User: The target is an HTH asnC-type domain-containing protein from Ferroacidibacillus organovorans: MHAFLEGCAIDEISLAIIRFLQQDGRMSNTEIAHRLEISEGTVRARINKLISDGVLHIVAAVDPVKVGKKALAIIGLQTSLPERERVAEKLSAFPEIRFMAYTTGNYDIILEVYAESNEQLLEFVNQNLSTIEGIQKAELSLQLKIVRDSYTWL

The starting minibinder is: GKSVVINNITFSRQVLQIMLESFEEAEEETEDEGELERIARAIRFFRQLVQAVDDNDPEAIQRTLEEHRQ

Modelled complex:
Amino acid sequence: MHAFLEGCAIDEISLAIIRFLQQDGRMSNTEIAHRLEISEGTVRARINKLISDGVLHIVAAVDPVKVGKKALAIIGLQTSLPERERVAEKLSAFPEIRFMAYTTGNYDIILEVYAESNEQLLEFVNQNLSTIEGIQKAELSLQLKIVRDSYTWL
Amino acid sequence: GKSVVINNITFSRQVLQIMLESFEEAEEETEDEGELERIARAIRFFRQLVQAVDDNDPEAIQRTLEEHRQ
Repeated sequence: MHAFLEGCAIDEISLAIIRFLQQDGRMSNTEIAHRLEISEGTVRARINKLISDGVLHIVAAVDPVKVGKKALAIIGLQTSLPERERVAEKLSAFPEIRFMAYTTGNYDIILEVYAESNEQLLEFVNQNLSTIEGIQKAELSLQLKIVRDSYTWL
Repeated sequence: GKSVVINNITFSRQVLQIMLESFEEAEEETEDEGELERIARAIRFFRQLVQAVDDNDPEAIQRTLEEHRQ
């Protein structure tokens, strides 16, 4: 493996640490060190480097319905050909948008939006989304039930 | 499925029905007179749209959209 790729590569110890933390984000450095048969200092240094390099983000995952986000929507956008990135930049200002991706297929951008109610979702759509120049069409899809939402994919 | 476009956003019949039901629930939980009037207008709007979609009546859809803007 070339030095450039090794400088970006995740070694096996760091990968194992990531796997443990994907299962239990509160697992202590001591417990990880015990399972891997390495020092706690090594674990701490690797976690700090993974975080500083942007590889690892340790955050709480929250059930949106249980904290009062009762309207969950996926919105597909079609944009004018040169405007996709400008539209995405403008959309990045809205905290209601939890997820945004460029996609192939019938849409150029897919959004996931959380709102407290369908009334507030309508307000977001009418006041914020519909006024963005460059959006040619949008389709609102309400999420009826989240069947699976996994963070342990590695 | 049938749908309506409102301000460049497509609402399916199913979405229109869910919006209607949301405002009907809000009506039962609201006591403020000004809010009740707003909710009542929203209920009429979505009820008319659902009916127009079910009737395959594009003129009723257009009429409902124009009335709502006023």

Where do they meet?

Reply: Every structure and binding outcome here is predicted, not measured. Residues I number up to 70 are the binder's, and higher ones are the target's.

The binder's second strand pairs with a target strand through backbone hydrogen bonds to Ala138 and Leu140. That binder strand and the first two helices cover a hydrophobic patch including Leu122, Val125 and Leu142, bordered by Asn118 and Glu119.

User: Does a variant with Ile9 to Ala, Phe11 to Met, Ile18 to Val and Phe46 to Tyr bind less or more avidly?

Reply: Less avidly, by prediction, with no reliable pose. Originally, strand residues Ile9 and Phe11 cover Val125, Ala138, Leu122 and Leu140, while helical Ile18 and Phe46 meet Leu142 and Leu122. Trimming several probably leaves the patch poorly covered.

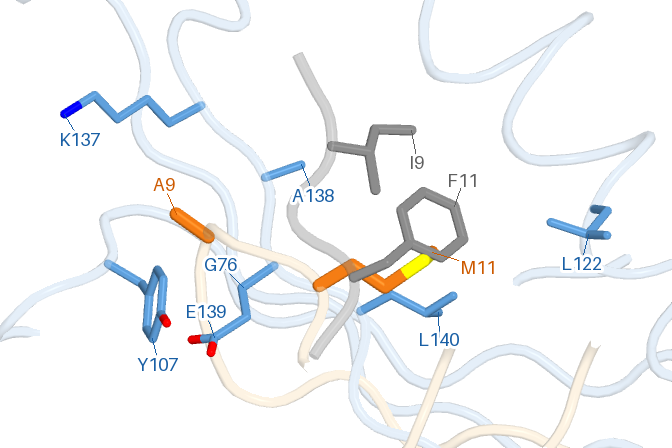
Ile9 to Ala and Phe11 to Met are overlaid on the earlier pose, with old side chains gray, new ones orange, and target residues, including Leu122 and Leu140, blue. Here and below, any dashes link polar atoms that lie close in one sampled model; the description keeps to bonds found in a majority of the models.

User: Sort Asn8 to Leu with Ala26 to Val: stronger binder, weaker binder or no change?

Reply: Weaker in the prediction, and not confidently placed. Loop residue Asn8 has a backbone bond to Ala138, and Ala26 in the first helix grazes Glu119. Leucine could make the same bond, so these contacts don't explain the loss.

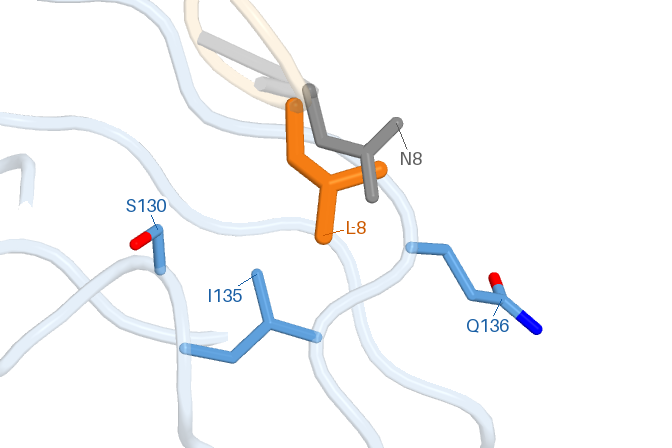
Asn8 to Leu is shown near target Ser130, Ile135 and Gln136.

User: Would Asn7 to Ala with Asn8 to Gln hurt how the binder sticks?

Reply: Yes, it's predicted to hurt badly, leaving no dependable pose. Asn7 only brushes Ser130, but asparagine often suits tight turns, so replacing both may distort the loop leading into the pairing strand.

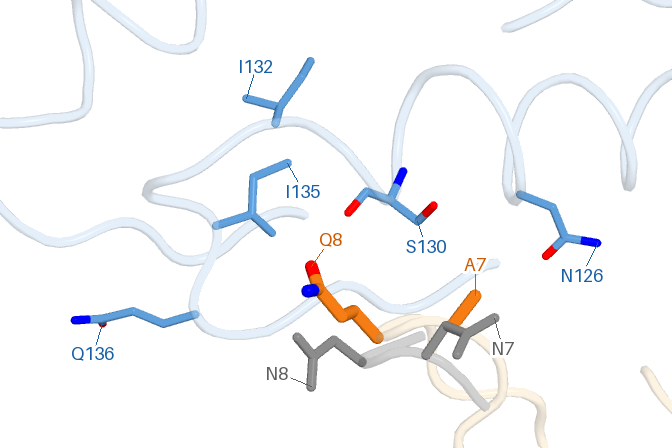
Asn7 to Ala and Asn8 to Gln appear near target Asn126, Ser130 and Ile135.

User: Could Ser22 to Gln with Phe23 to Tyr cost some grip?

Reply: No, the modelled grip stays about the same. In the first helix, Gln22 keeps serine's hydrogen bond to Asn118. Tyr23 gains one to Glu119 but leaves Leu122, and Phe11 loses Leu140, so gains and losses may cancel. The start remains the best design so far.

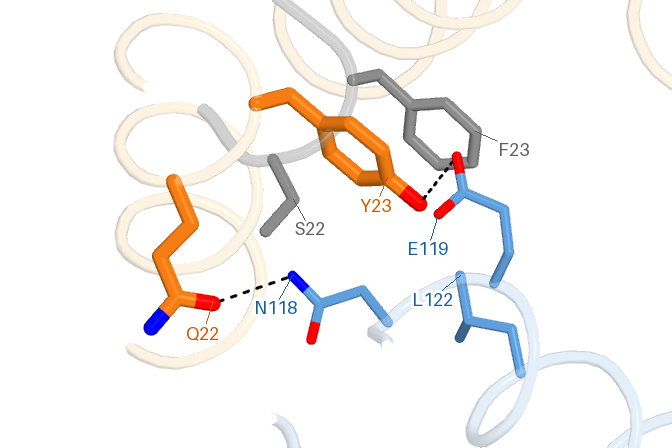
Ser22 to Gln and Phe23 to Tyr appear with target Asn118, Glu119 and Leu122.

User: Does Ile9 to Val with Phe11 to Tyr reduce affinity?

Reply: No, it raises predicted affinity, and both substitutions carry forward. Val9 still rests on Val125 and Ala138, and Tyr11 on Leu122 and Leu140. Both suit a strand, but the unchanged contacts don't explain the gain.

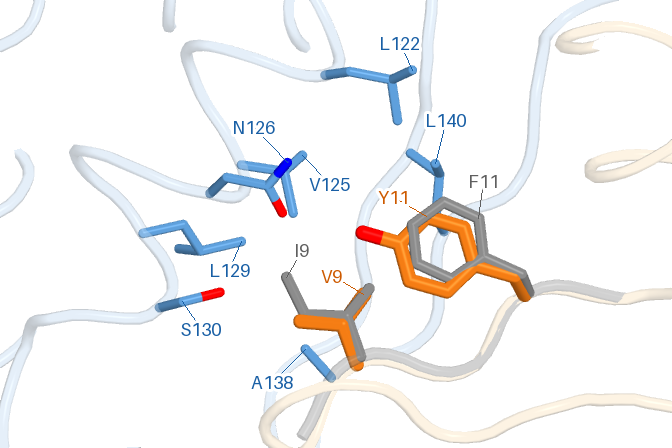
Ile9 to Val and Phe11 to Tyr appear with target Leu122, Val125, Ala138 and Leu140.

User: Is Asn8 to Arg with Ala42 to Asn expected to increase affinity?

Reply: Yes, an increase is expected, and both are kept. Arg8 retains the Ala138 backbone bond, lies against Gln136, and hydrogen-bonds to the backbone of Ser130 and Ile135. Its long side chain, rich in hydrogen-bond donors, plausibly suits exposed carbonyls. Position 42, in the second helix, has no stable contact either way, though it could contribute.

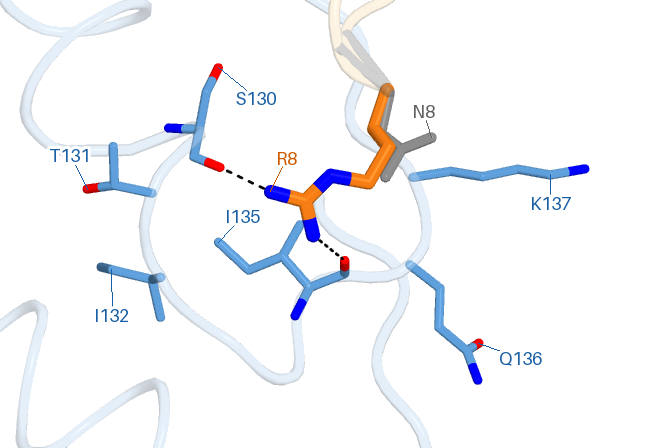
Asn8 to Arg is shown with target Ser130, Ile135 and Gln136.

User: With Met19 to Gly and Phe46 to Leu, is binding less or more avid than in the best design so far?

Reply: Less avid, as modelled. Met19 in the first helix spans Asn118, Leu122 and Leu142, whereas glycine merely grazes Leu122. Positions 46 and 23 both lose Leu122, and a salt bridge from Arg38 to Glu119 goes. New Ser22 bonds to Glu119 apparently cannot compensate.

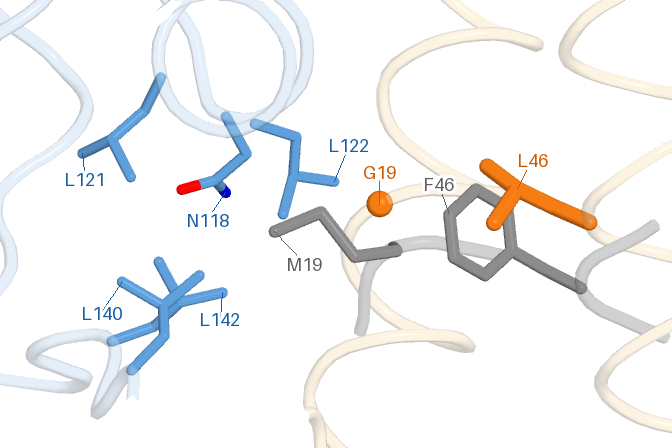
Met19 to Gly and Phe46 to Leu appear with target Asn118, Leu122 and Leu142.

User: Stronger, weaker or unchanged: Arg8 to Leu, Thr10 to Arg, Phe23 to Tyr and Arg38 to His?

Reply: Much weaker by prediction, with no trustworthy pose. Leucine cannot supply Arg8's side-chain hydrogen bonds, and histidine is unlikely to keep the second helix's Glu119 salt bridge. Thr10 against Glu139 and Phe23 against Leu122 also change, so the cause is unresolved.

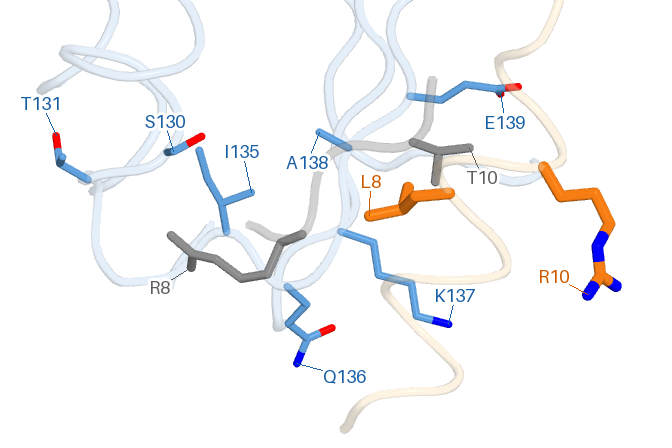
Arg8 to Leu and Thr10 to Arg are overlaid on the earlier pose near target Ser130, Ile135 and Glu139.

User: Would reverting Arg8 to Asn and Val9 to Ile hurt?

Reply: Yes, it's predicted to hurt. Asn8 keeps only the Ala138 backbone bond, and Tyr11 loses Leu122, although Ile9 adds contact with Ser130. This fits a useful role for arginine's reach without isolating it.

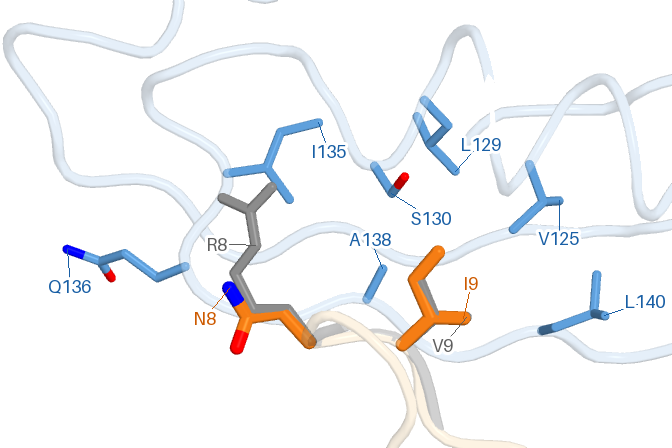
Arg8 to Asn and Val9 to Ile appear with target Val125, Ser130 and Ala138.

User: Could Val15 to Met with Arg38 to His loosen the grip?

Reply: Yes, the computed grip loosens sharply. In the first helix, Met15 adds Leu140 to valine's Leu142 contact, but Met19 loses Leu122 and Leu142, suggesting crowding. His38 also gives up the Glu119 salt bridge.

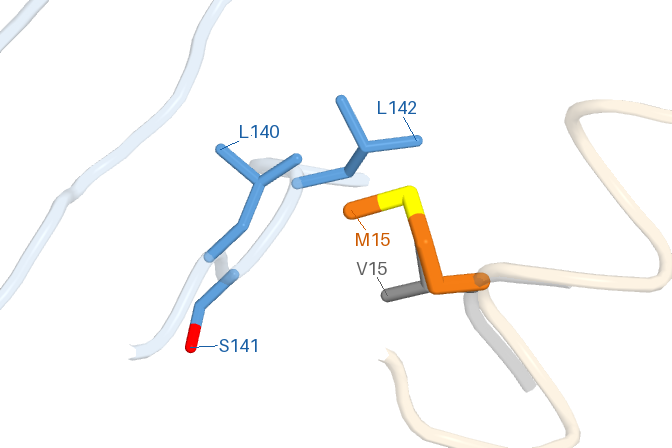
Val15 to Met is shown with target Leu140 and Leu142.

User: Do Thr10 to Lys, Glu27 to Ala, Phe45 to Ile and His68 to Tyr reduce affinity?

Reply: No, they raise predicted affinity, and all carry forward. Lys10 preserves the strand pairing and lies against Glu139, whose charge may suit it. Tyr68 in the third helix gains a hydrogen bond to Asn126, as does Asn7, while helical positions 27 and 45 stay without stable contacts. Arg8 trades Gln136 for the Ile132 backbone, Met19 shifts from Leu122 to Leu121, and Arg38's salt bridge disappears. No single substitution can take the credit.

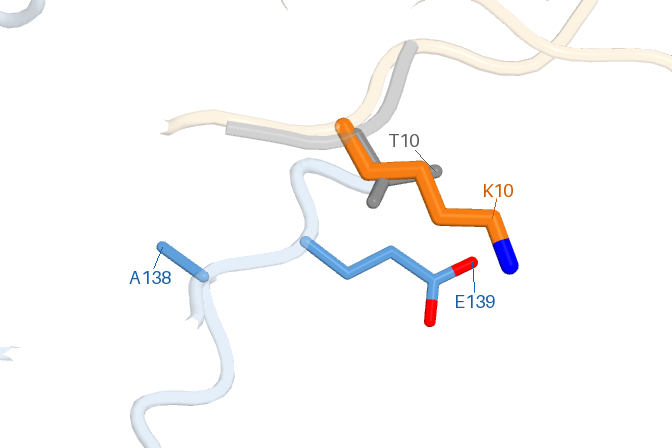
Thr10 to Lys is shown with target Ala138 and Glu139.

User: Is Gly1 to Ser with Ile18 to Lys expected to increase affinity?

Reply: No real change is expected, so neither is kept. The terminal residue stays off the target, and position 18 swaps Leu142 for Leu144, perhaps using lysine's hydrocarbon stem. Met19 returns from Leu121 to Leu122.

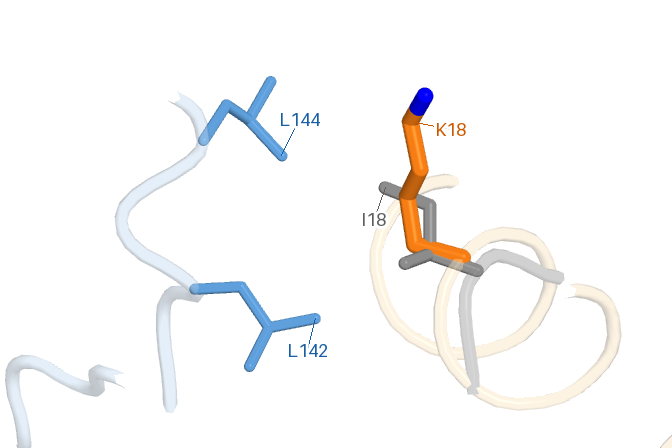
Ile18 to Lys is shown with target Leu142 and Leu144.

User: Is binding less or more avid with Ile6 to Val, Val15 to Ile, Phe23 to Leu and Phe46 to Tyr?

Reply: Far less avid in the prediction, with no credible pose. Ile6 in the first strand only skims Asn126, but Val15 sits on Leu142 and both phenylalanines on Leu122. Reshaping them together may spoil the hydrophobic fit.

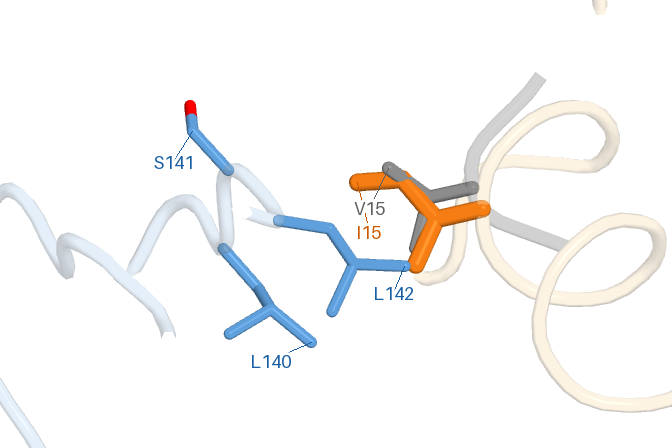
Val15 to Ile is shown with target Leu140 and Leu142.

User: Where does Thr30 to Ala with Glu37 to Ala fall: stronger, weaker or no change?

Reply: No appreciable change is predicted, and neither is kept. Loop position 30 and second-helix position 37 lack lasting target contacts before and after, which probably explains the tolerance.

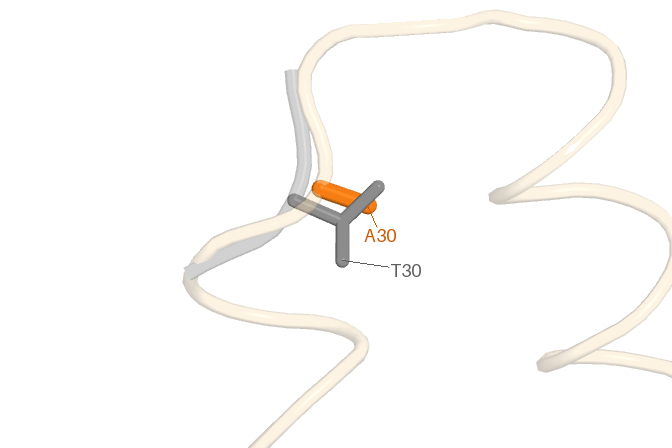
Thr30 to Ala is shown with no target residue close enough to draw.

User: Would Gln14 to Glu with Phe23 to Tyr hurt binding?

Reply: Yes, it's predicted to hurt greatly. Position 14 in the first helix grazes Leu144 either way. Tyr23 keeps Glu119 but leaves Asn118 and Leu122, while Asn7 loses Asn126, Arg8 loses Ile132 and Met19 loses Leu121. Tyr23 is tolerated in the earlier variant with Gln22, so its surroundings or Glu14's new charge may matter.

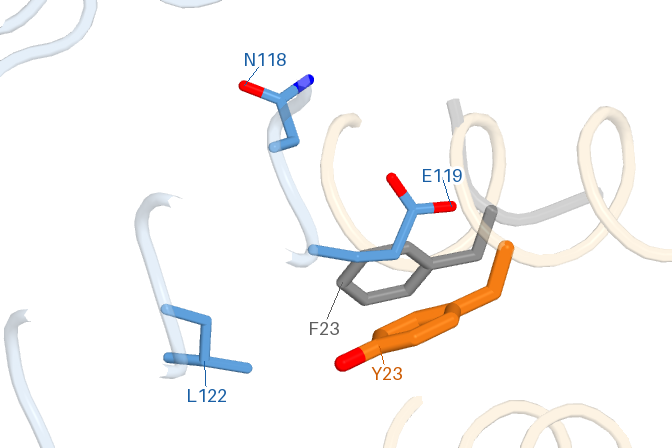
Phe23 to Tyr is shown with target Asn118, Glu119 and Leu122.

User: Could Lys10 to Leu with Phe23 to Met cost some grip?

Reply: Yes, the modelled grip is far looser. Leu10 keeps the strand contacts but offers Glu139 no opposite charge. Met23 engages only Glu119, and Asn7, Met19 and Ser22 also lose interactions. The missing charge, the missing ring or both could be responsible.

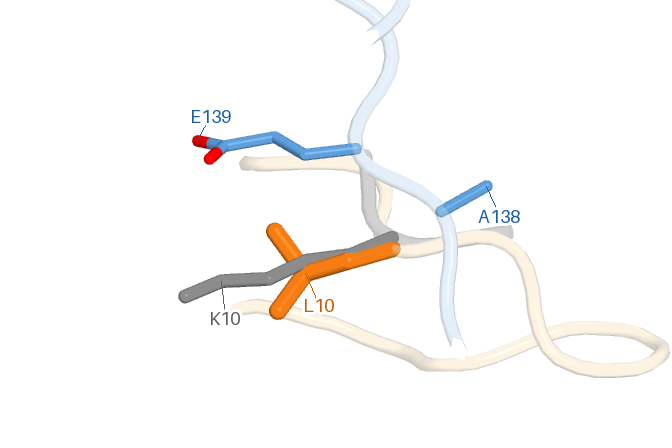
Lys10 to Leu is shown with target Ala138 and Glu139.

User: Does Gly1 to Ser with Ile43 to Thr reduce affinity?

Reply: No, predicted affinity stays about level, and neither is adopted. The terminus and second-helix position 43 make no persistent target contact in either design.

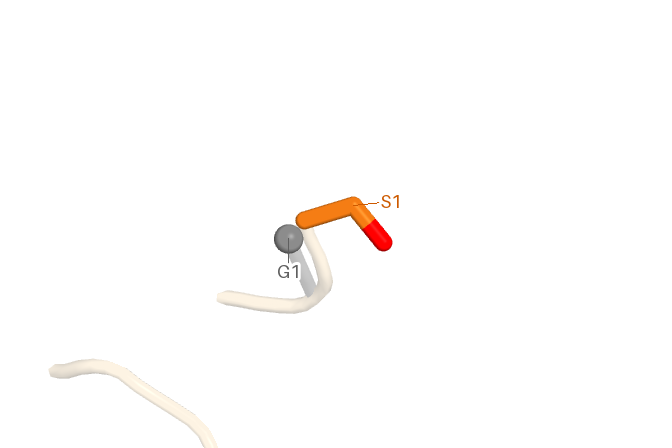
Gly1 to Ser is shown with no target residue close enough to draw.

User: Are Ile6 to Phe, Arg8 to Tyr, Tyr11 to Ala and Val15 to Ala expected to increase affinity?

Reply: No, a large decrease is expected, and the pose is uncertain. The alanines remove bulk that covers Leu122, Leu140 and Leu142, and tyrosine probably cannot reproduce Arg8's hydrogen bonds. The effect of a bigger residue 6 near Asn126 is unclear.

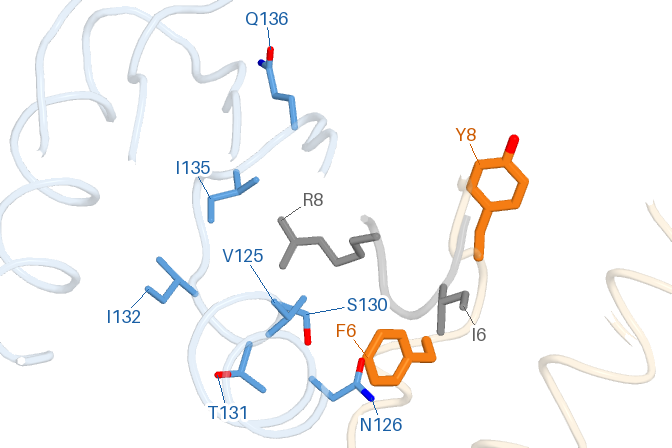
Arg8 to Tyr and Ile6 to Phe are overlaid on the earlier pose near target Asn126, Ser130 and Ile135.

User: Do Arg8 to Gln, Tyr11 to Phe, Phe23 to Leu and Asn42 to Gln make binding less or more avid?

Reply: Much less avid, by prediction. The shorter Gln8 loses arginine's bonds to the target backbone, Leu23 leaves Asn118 and Leu122, and position 42 stops brushing Glu119 and Leu122. Phe11 keeps tyrosine's contacts and adds Val125, which apparently isn't enough.

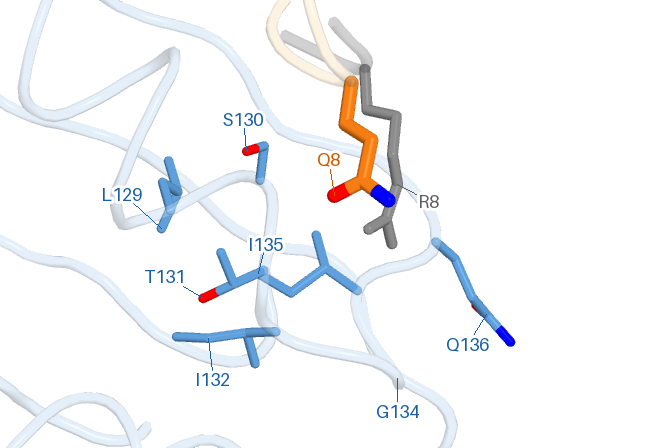
Arg8 to Gln is shown with target Ser130, Ile132 and Ile135.

User: Which design is best overall?

Reply: It combines Asn8 to Arg, Ile9 to Val, Thr10 to Lys, Phe11 to Tyr, Glu27 to Ala, Ala42 to Asn, Phe45 to Ile and His68 to Tyr: GKSVVINRVKYSRQVLQIMLESFEEAAEETEDEGELERIARNIRIFRQLVQAVDDNDPEAIQRTLEEYRQ

It is predicted to bind far better than the start, with a confidently modelled interface.

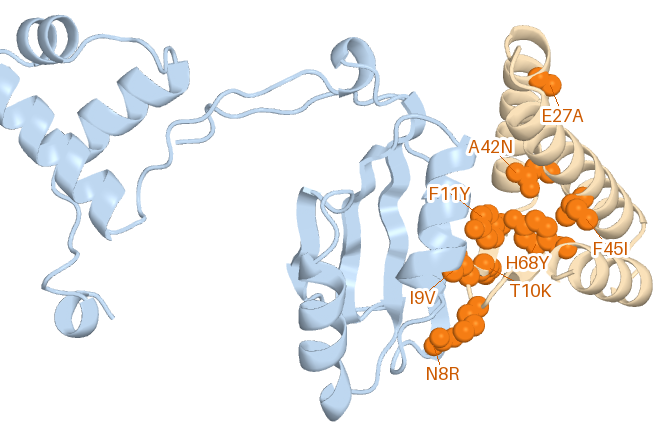
The whole complex shows the target in pale blue and the binder in pale orange, with substituted side chains as orange spheres.

User: What does this target want from a binder?

Reply: The predictions favor a strand paired with target Ala138 and Leu140, carrying compact Val9, aromatic Tyr11 and, beside Glu139, positively charged Lys10. Around the target's leucines they favor small Val15, long, nonpolar Met19, and phenylalanines at 23 and 46. At the rim they favor hydrogen bonds: Arg8 to the backbone of Ser130, Ile132 and Ile135, Ser22 to Asn118, and Asn7 and Tyr68 to Asn126.

They argue against replacing Arg8, stripping bulk from 11 or 19, resizing Val15, or removing the ring at 23, where even tyrosine is risky. Positions 1, 18, 30, 37 and 43 look more forgiving. Because every variant combines substitutions, each preference remains an inference.